Fitting a nanobody to a bacterial YCII-related protein

A glutamate on a helix, flanked by hydrophobic side chains, marks this site on a bacterial YCII-related domain-containing protein. The binder is a 115-residue nanobody, with both chains numbered sequentially rather than by an antibody scheme. Every structure and binding effect here is computed, not measured.

Target: MFIANLTYVKEISEVDRFINEHNAFLDRFYAADKFICSGRKVPRTGGIILINAKDRTELDEIIAQDPFFQNGVAKYEIIEFAPTKFAPEFWRLFGE

Starting nanobody: QVQLQESGGGLVQAGGSLRLSCAASGSPLAKKPVTWYRQAPGKQREWVATMFSSGSIYYASSVEGRFTLSRDNAKNTVYLQMNSLKPEDTAVYYCNLFDGLRFYWGQGTQVTVSS

Modelled complex:
Amino acid sequence: MFIANLTYVKEISEVDRFINEHNAFLDRFYAADKFICSGRKVPRTGGIILINAKDRTELDEIIAQDPFFQNGVAKYEIIEFAPTKFAPEFWRLFGE
Amino acid sequence: QVQLQESGGGLVQAGGSLRLSCAASGSPLAKKPVTWYRQAPGKQREWVATMFSSGSIYYASSVEGRFTLSRDNAKNTVYLQMNSLKPEDTAVYYCNLFDGLRFYWGQGTQVTVSS
């Protein structure tokens, strides 16, 4: 399982030019059961995506679909972890 | 140098079919994600479909069930079979390759669906 830590590297006004396309990207991978949850960091310096990708190759291909990555407005930092405990509702959301 | 060439666009009546091709030179398409986008005049570029290196395929909801993405590694070509075409599908269609570092775009091919 992966945590994607997005950090904006452009002004918020530039980031907002792609927000609708970025939200469409998020919806795409929620529908494919790859994204578990996501949100803006507080303060708004970027965002976090919790991703259930098969491996790093799939993860990198998913990231490449993000308009924020494609247009160079956010930088991705990846943390991989092996989950060993779950809240019961959380386990049911991604099925493994 | 990596180059992508789209072809197969044209004029077709609503309900008709077209098959778009994206041929690559300078890089194999195998084991790399390939994406189709489309852009109608005055509109933002819209994602259509993506094939990942694994062979997993994702479609936009507006085209799912009508469009089929496939790959022929021997010809280094990706195909977008477009069936049950609608006037709303009228756009320039672009293929895109990500090699892990850079994005490559074709020149686009025009699809026009008349009612």

That glutamate is the target's Glu61, initially touched by the binder's Pro33, Phe52 and Ser53. Each variant edits the binder and is compared with the working design, the best so far.

Problem: Is the variant with Phe52 to Trp and Ser56 to Asp worth pursuing for binding?

Solution: No, it is predicted to bind far worse, with no reliable placement on the target. In CDR2, Ser56 has no steady partner, but Phe52 nestles among the target's Phe29, Glu58, Glu61, Ile62 and Gln65. Tryptophan may be too bulky there, though neither edit is isolated.

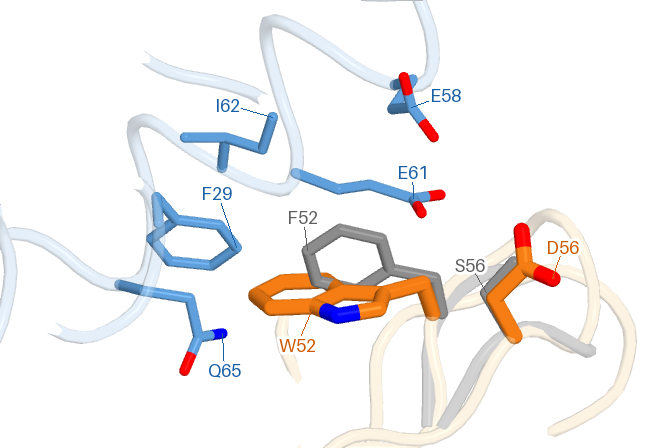
Phe52 to Trp and Ser56 to Asp, overlaid on the earlier pose near target Phe29 and Glu61, with old side chains gray, new ones orange and target residues blue. These views use one predicted model apiece and draw its polar contacts as dashes; only those that persist from model to model count as bonds in the text.

Problem: How would you characterise the impact of Pro33 to Asn and Phe103 to His on the bound state?

Solution: The modelled bound state is greatly destabilised, and its geometry is uncertain. Pro33 in CDR1 rests on the target's Glu61, and Phe103 in CDR3 covers its Ala64, Phe69 and Gln70. Polar replacements may suit these packing roles poorly.

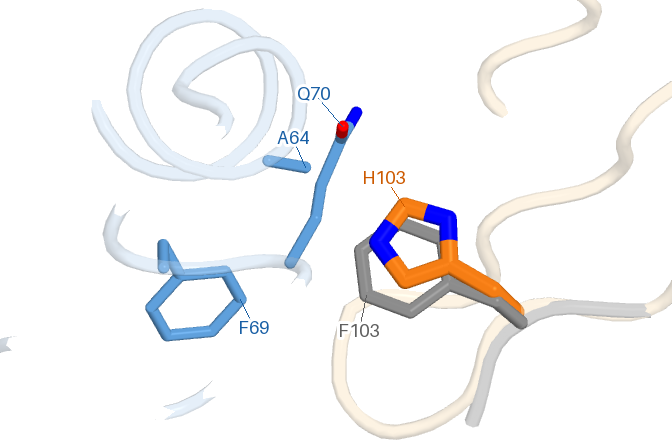
Phe103 to His, overlaid on the earlier pose beside target Ala64, Phe69 and Gln70.

Problem: In what direction, if any, would Tyr58 to Leu move binding?

Solution: Predicted binding stays about where it is. This CDR2 tyrosine touches the target's Ala32; leucine also reaches its Phe29, without evident benefit. The working design keeps tyrosine.

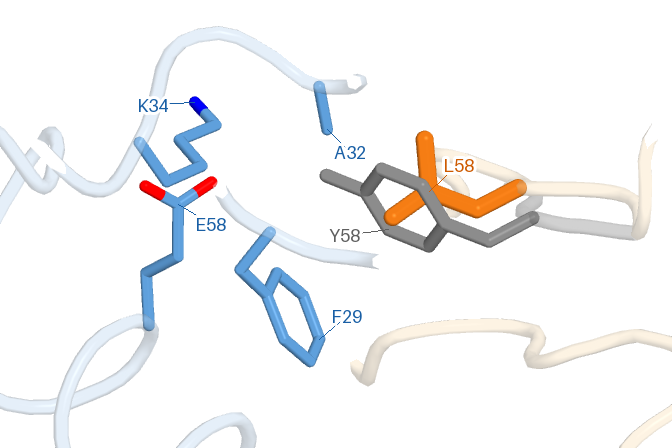
Tyr58 to Leu beside target Phe29 and Ala32.

Problem: Is Pro33 to Ala with Phe103 to Leu worth pursuing?

Solution: Yes, it is predicted to bind far better, and becomes the working design. Both smaller, nonpolar residues keep their predecessors' partners, while the binder's Phe98 in CDR3 gains the target's Asp60 and Glu61. The loops may settle more closely, but the credit cannot be divided.

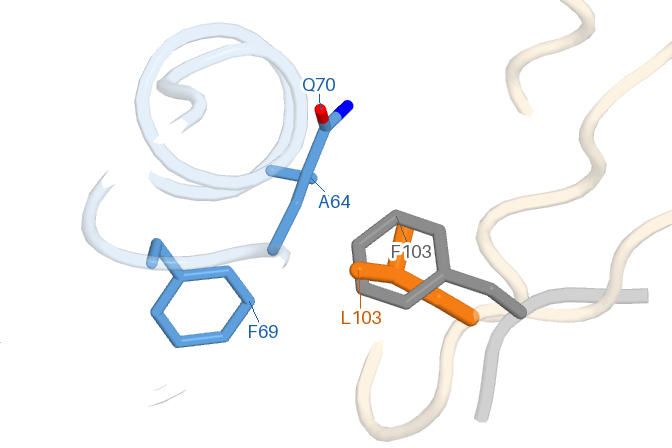
Phe103 to Leu beside target Ala64, Phe69 and Gln70.

Problem: How do Tyr58 to Ser and Leu103 to Ile affect the bound state?

Solution: Its computed stability is essentially unaltered, so neither is kept. Isoleucine retains leucine's partners, while serine gives up the target's Ala32 and only grazes its Arg28. Elsewhere, the binder's framework Arg45 gains a salt bridge to the target's Glu21 and a hydrogen bond to its Gln70, but binder residues Thr50 and Phe52 lose some packing. Gains and losses may cancel.

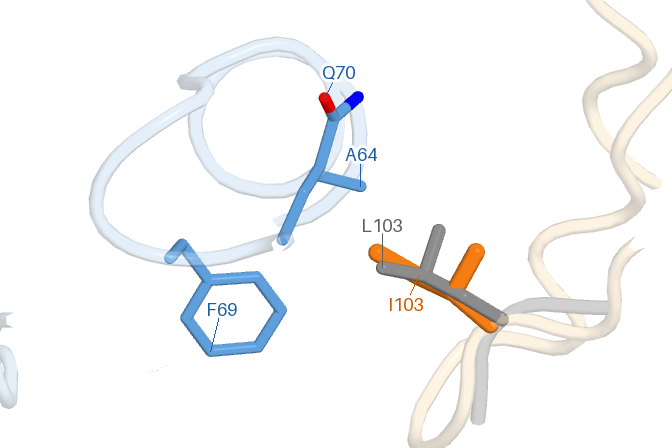
Leu103 to Ile beside target Ala64, Phe69 and Gln70.

Problem: Which way, if any, would Phe52 to Leu and Leu103 to Ser move binding?

Solution: Sharply downward, in the prediction. Leu52 lies against the target's Glu58 instead of its Phe29, Glu61 and Ile62, and Ser103 merely brushes its Ala64. Two hydrophobic patches lose their cover, which probably explains the drop.

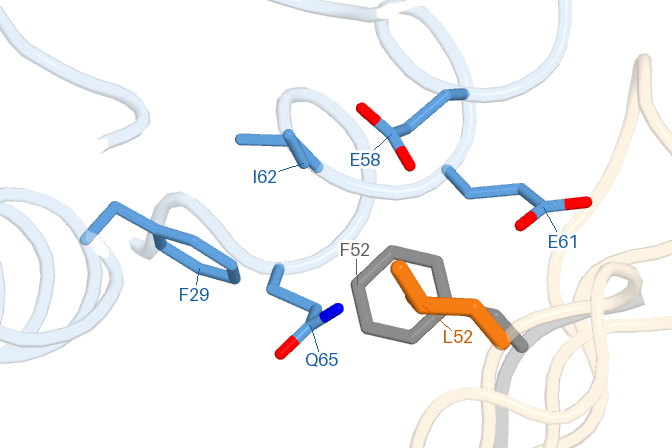
Phe52 to Leu among target Phe29, Glu58, Glu61 and Ile62.

Problem: Is Phe52 to Lys with Phe98 to Trp worth pursuing?

Solution: No, predicted binding is much worse, and no trustworthy complex emerges. Lysine brings charge to the target's Phe29 and Ile62, while tryptophan enlarges the ring lying on its Asp60, Glu61 and Ala64. Either could be responsible.

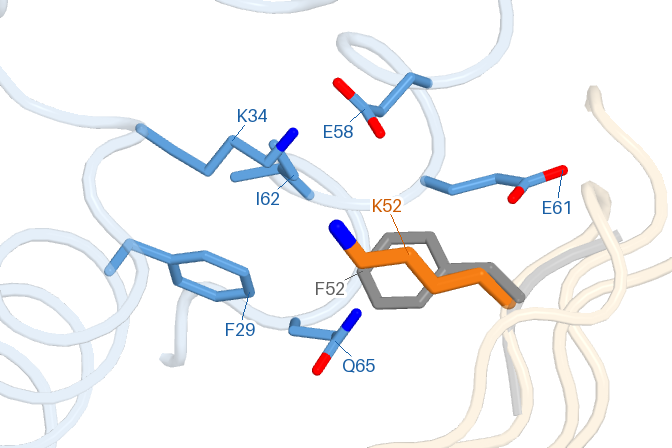
Phe52 to Lys, overlaid on the earlier pose near target Phe29, Glu61 and Ile62.

Problem: How would you characterise the impact of Phe52 to Lys alone?

Solution: The modelled bound state is severely destabilised, again without a dependable pose, so this edit suffices. Despite the target's nearby glutamates, a positive charge apparently cannot replace the ring against its Phe29 and Ile62.

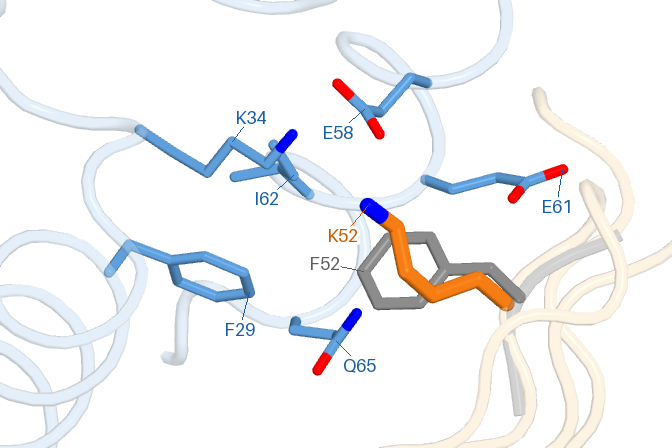
Phe52 to Lys alone, overlaid on the earlier pose near target Phe29, Glu58 and Ile62.

Problem: In what direction, if any, would Ser56 to Asp move binding?

Solution: Upward, by prediction, and the edit joins the working design. Where serine has no steady contact, aspartate forms a salt bridge with Lys54 in a target loop, apparently outweighing repulsion from the target's Glu58. This points to Trp52 as the likelier trouble in the first variant.

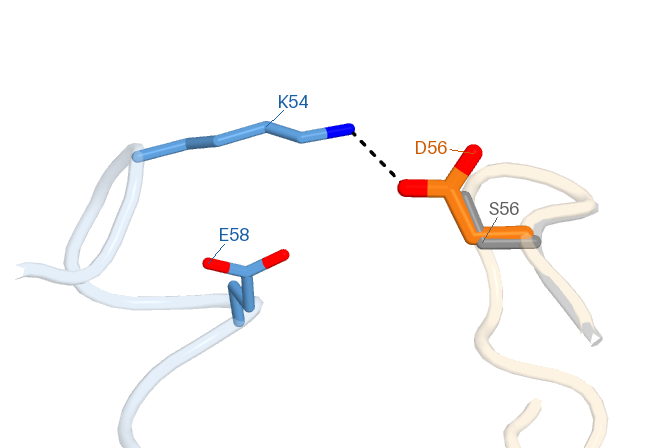
Ser56 to Asp beside target Lys54 and Glu58.

Problem: Is Ser54 to Thr with Phe98 to Leu worth pursuing?

Solution: No, it is expected to bind far worse. Threonine in CDR2 loses serine's faint touch on the target's Lys54. Leu98 keeps the target's Glu61 and Ala64 but misses Asp60. A broad ring may cover this helix better, although the edits are not separated.

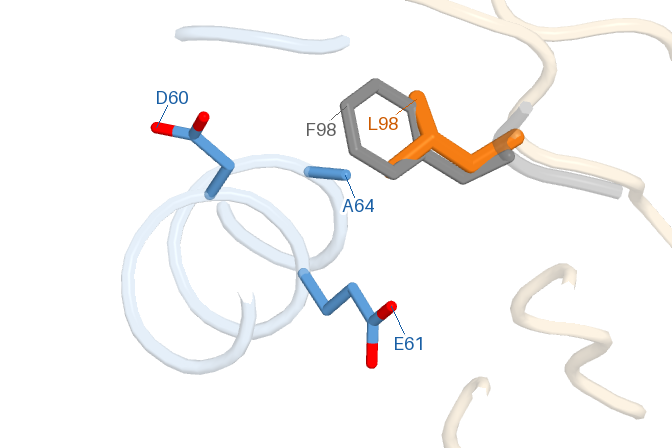
Phe98 to Leu beside target Asp60, Glu61 and Ala64.

Problem: What do Ala33 to Phe and Phe52 to Ile do to the bound state?

Solution: They greatly destabilise it in the model, leaving no credible pose. Both original residues touch the target's Glu61. A ring at 33 might crowd it, and branched isoleucine might fill the space at 52 poorly.

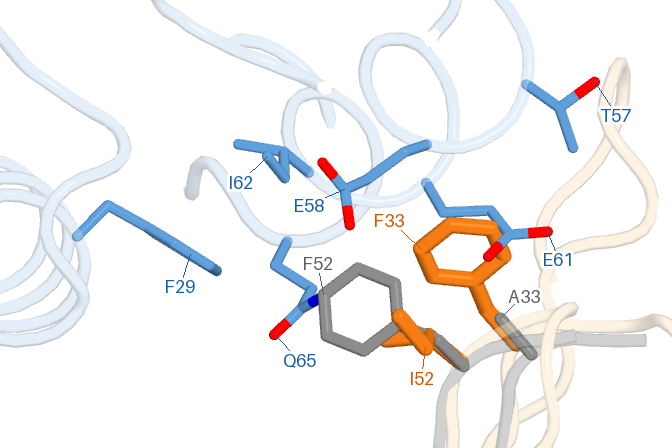
Ala33 to Phe and Phe52 to Ile, overlaid on the earlier pose near target Phe29, Glu61 and Ile62.

Problem: Which way, if any, would Lys32 to Ala and Tyr58 to Leu move binding?

Solution: Predicted binding moves upward, and both enter the working design. In CDR1, lysine has no steady partner, whereas alanine lightly touches the target's Glu61. Leu58 again adds the target's Phe29 to its contact with target Ala32. Since leucine alone was neutral earlier, the gain may need the alanine or the intervening edits.

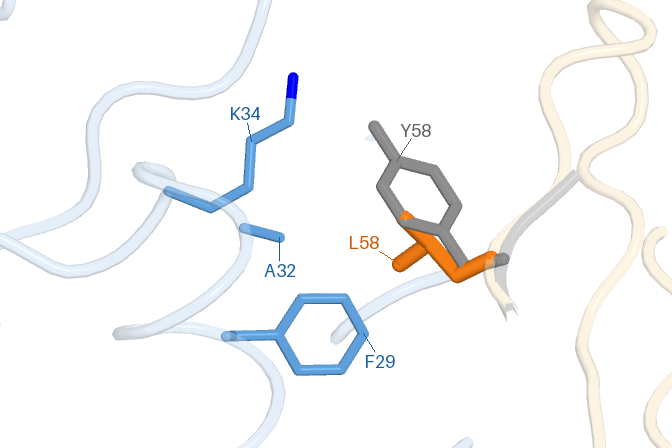
Tyr58 to Leu beside target Phe29 and Ala32.

Problem: Is Thr50 to Leu with Ser53 to Asp worth pursuing?

Solution: No, computed binding is far worse. In CDR2, Leu50 reaches the target's Phe29 but forfeits threonine's hydrogen bond to its Gln65. Asp53 keeps a backbone hydrogen bond to the target's Glu61, but trades serine's side-chain bond for likely charge repulsion. The binder's Arg45 also loses its links to the target's Glu21 and Gln70, and Phe52 slips off target Phe29.

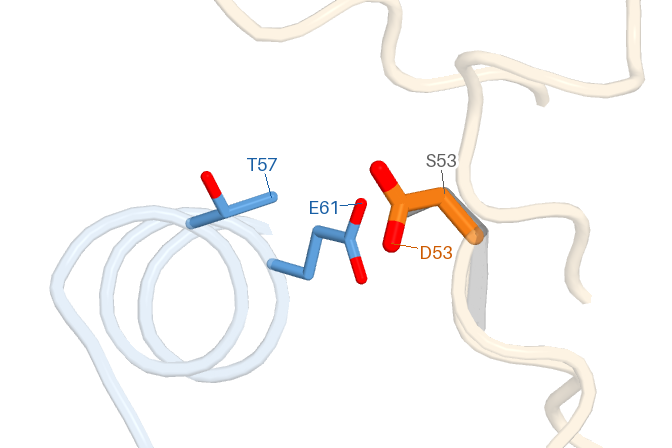
Ser53 to Asp beside target Thr57 and Glu61.

Problem: How would you characterise the impact of the binder edits Ala32 to Trp and Leu58 to Phe?

Solution: The predicted bound state is destabilised. Tryptophan finds no steady partner where alanine grazes the target's Glu61, and Phe58 retains the target's Ala32 but loses its Phe29. The binder's Arg45 links also disappear. Extra bulk seems to buy no useful packing here.

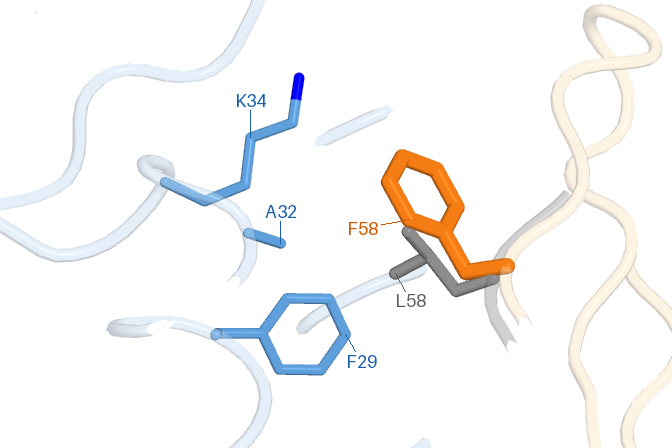
Leu58 to Phe beside target Phe29 and Ala32.

Problem: In what direction, if any, would Thr50 to Pro and Ser53 to Phe move binding?

Solution: Steeply downward in the calculation, with no convincing placement. Both edits remove hydroxyls that hydrogen-bond to the target, at Gln65 and Glu61 respectively, and proline may also distort the binder's backbone.

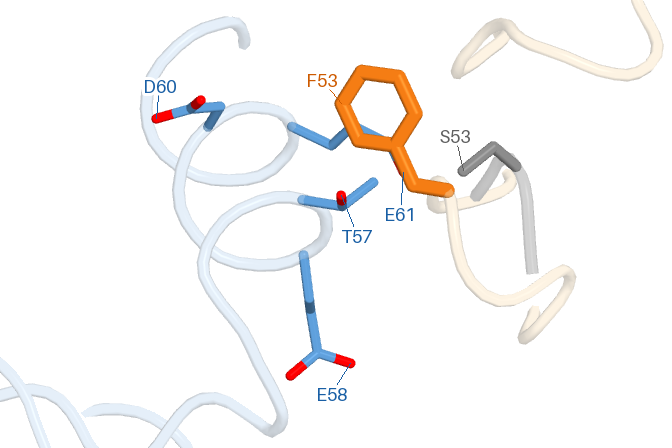
Ser53 to Phe, overlaid on the earlier pose near target Thr57 and Glu61.

Problem: Is Ser53 to Glu with Phe98 to Ile worth pursuing?

Solution: No, it is predicted to bind far worse. Glu53 keeps only the backbone bond to the target's Glu61 and places a like charge beside it. Ile98 trades the target's Asp60 for its Gln65, and the binder's framework Trp105 leaves target Gln70. New packing by binder Leu101 on the target's Asp60, Ile63 and Phe69 apparently cannot compensate.

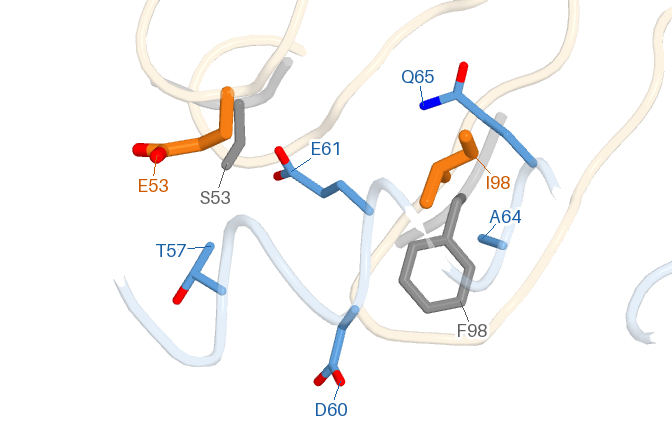
Ser53 to Glu and Phe98 to Ile near target Asp60, Glu61, Ala64 and Gln65.

The best design overall carries Lys32 to Ala, Pro33 to Ala, Ser56 to Asp, Tyr58 to Leu and Phe103 to Leu. Its interface is confidently modelled, and its predicted binding is far better than the start's.

Final nanobody: QVQLQESGGGLVQAGGSLRLSCAASGSPLAKAAVTWYRQAPGKQREWVATMFSSGDILYASSVEGRFTLSRDNAKNTVYLQMNSLKPEDTAVYYCNLFDGLRLYWGQGTQVTVSS

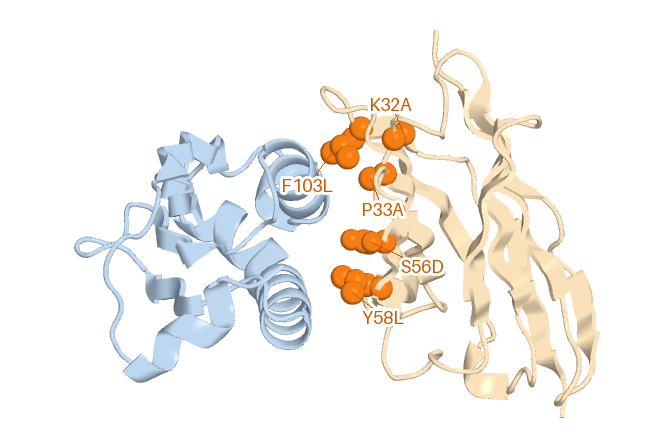
The final complex, target pale blue and binder pale orange, with side chains that differ from the start as orange spheres.

For this target, the predictions favor phenylalanine at binder position 52, against the target's Phe29 and Ile62, and at 98, across its Asp60, Glu61 and Ala64. They favor alanine at 32 and 33, and a medium aliphatic side chain at 103 over the target's Phe69. Position 58 is more tolerant, with leucine in the best combination.

Around this packing, the favored binder offers hydroxyls from Thr50 and Ser53 to the target's Gln65 and Glu61, and Asp56 to its Lys54. In the framework, Tyr37 and Arg45 bond to the target's Gln70, Arg45 pairs with its Glu21, and Trp47 rests on its Arg28. The clearest thing to avoid is lysine at 52. With less certainty, because these edits came in pairs, the predictions also discourage other replacements at 50, 52 and 98, acids or a ring at 53, bulk at 32 and 33, and polar residues at 103.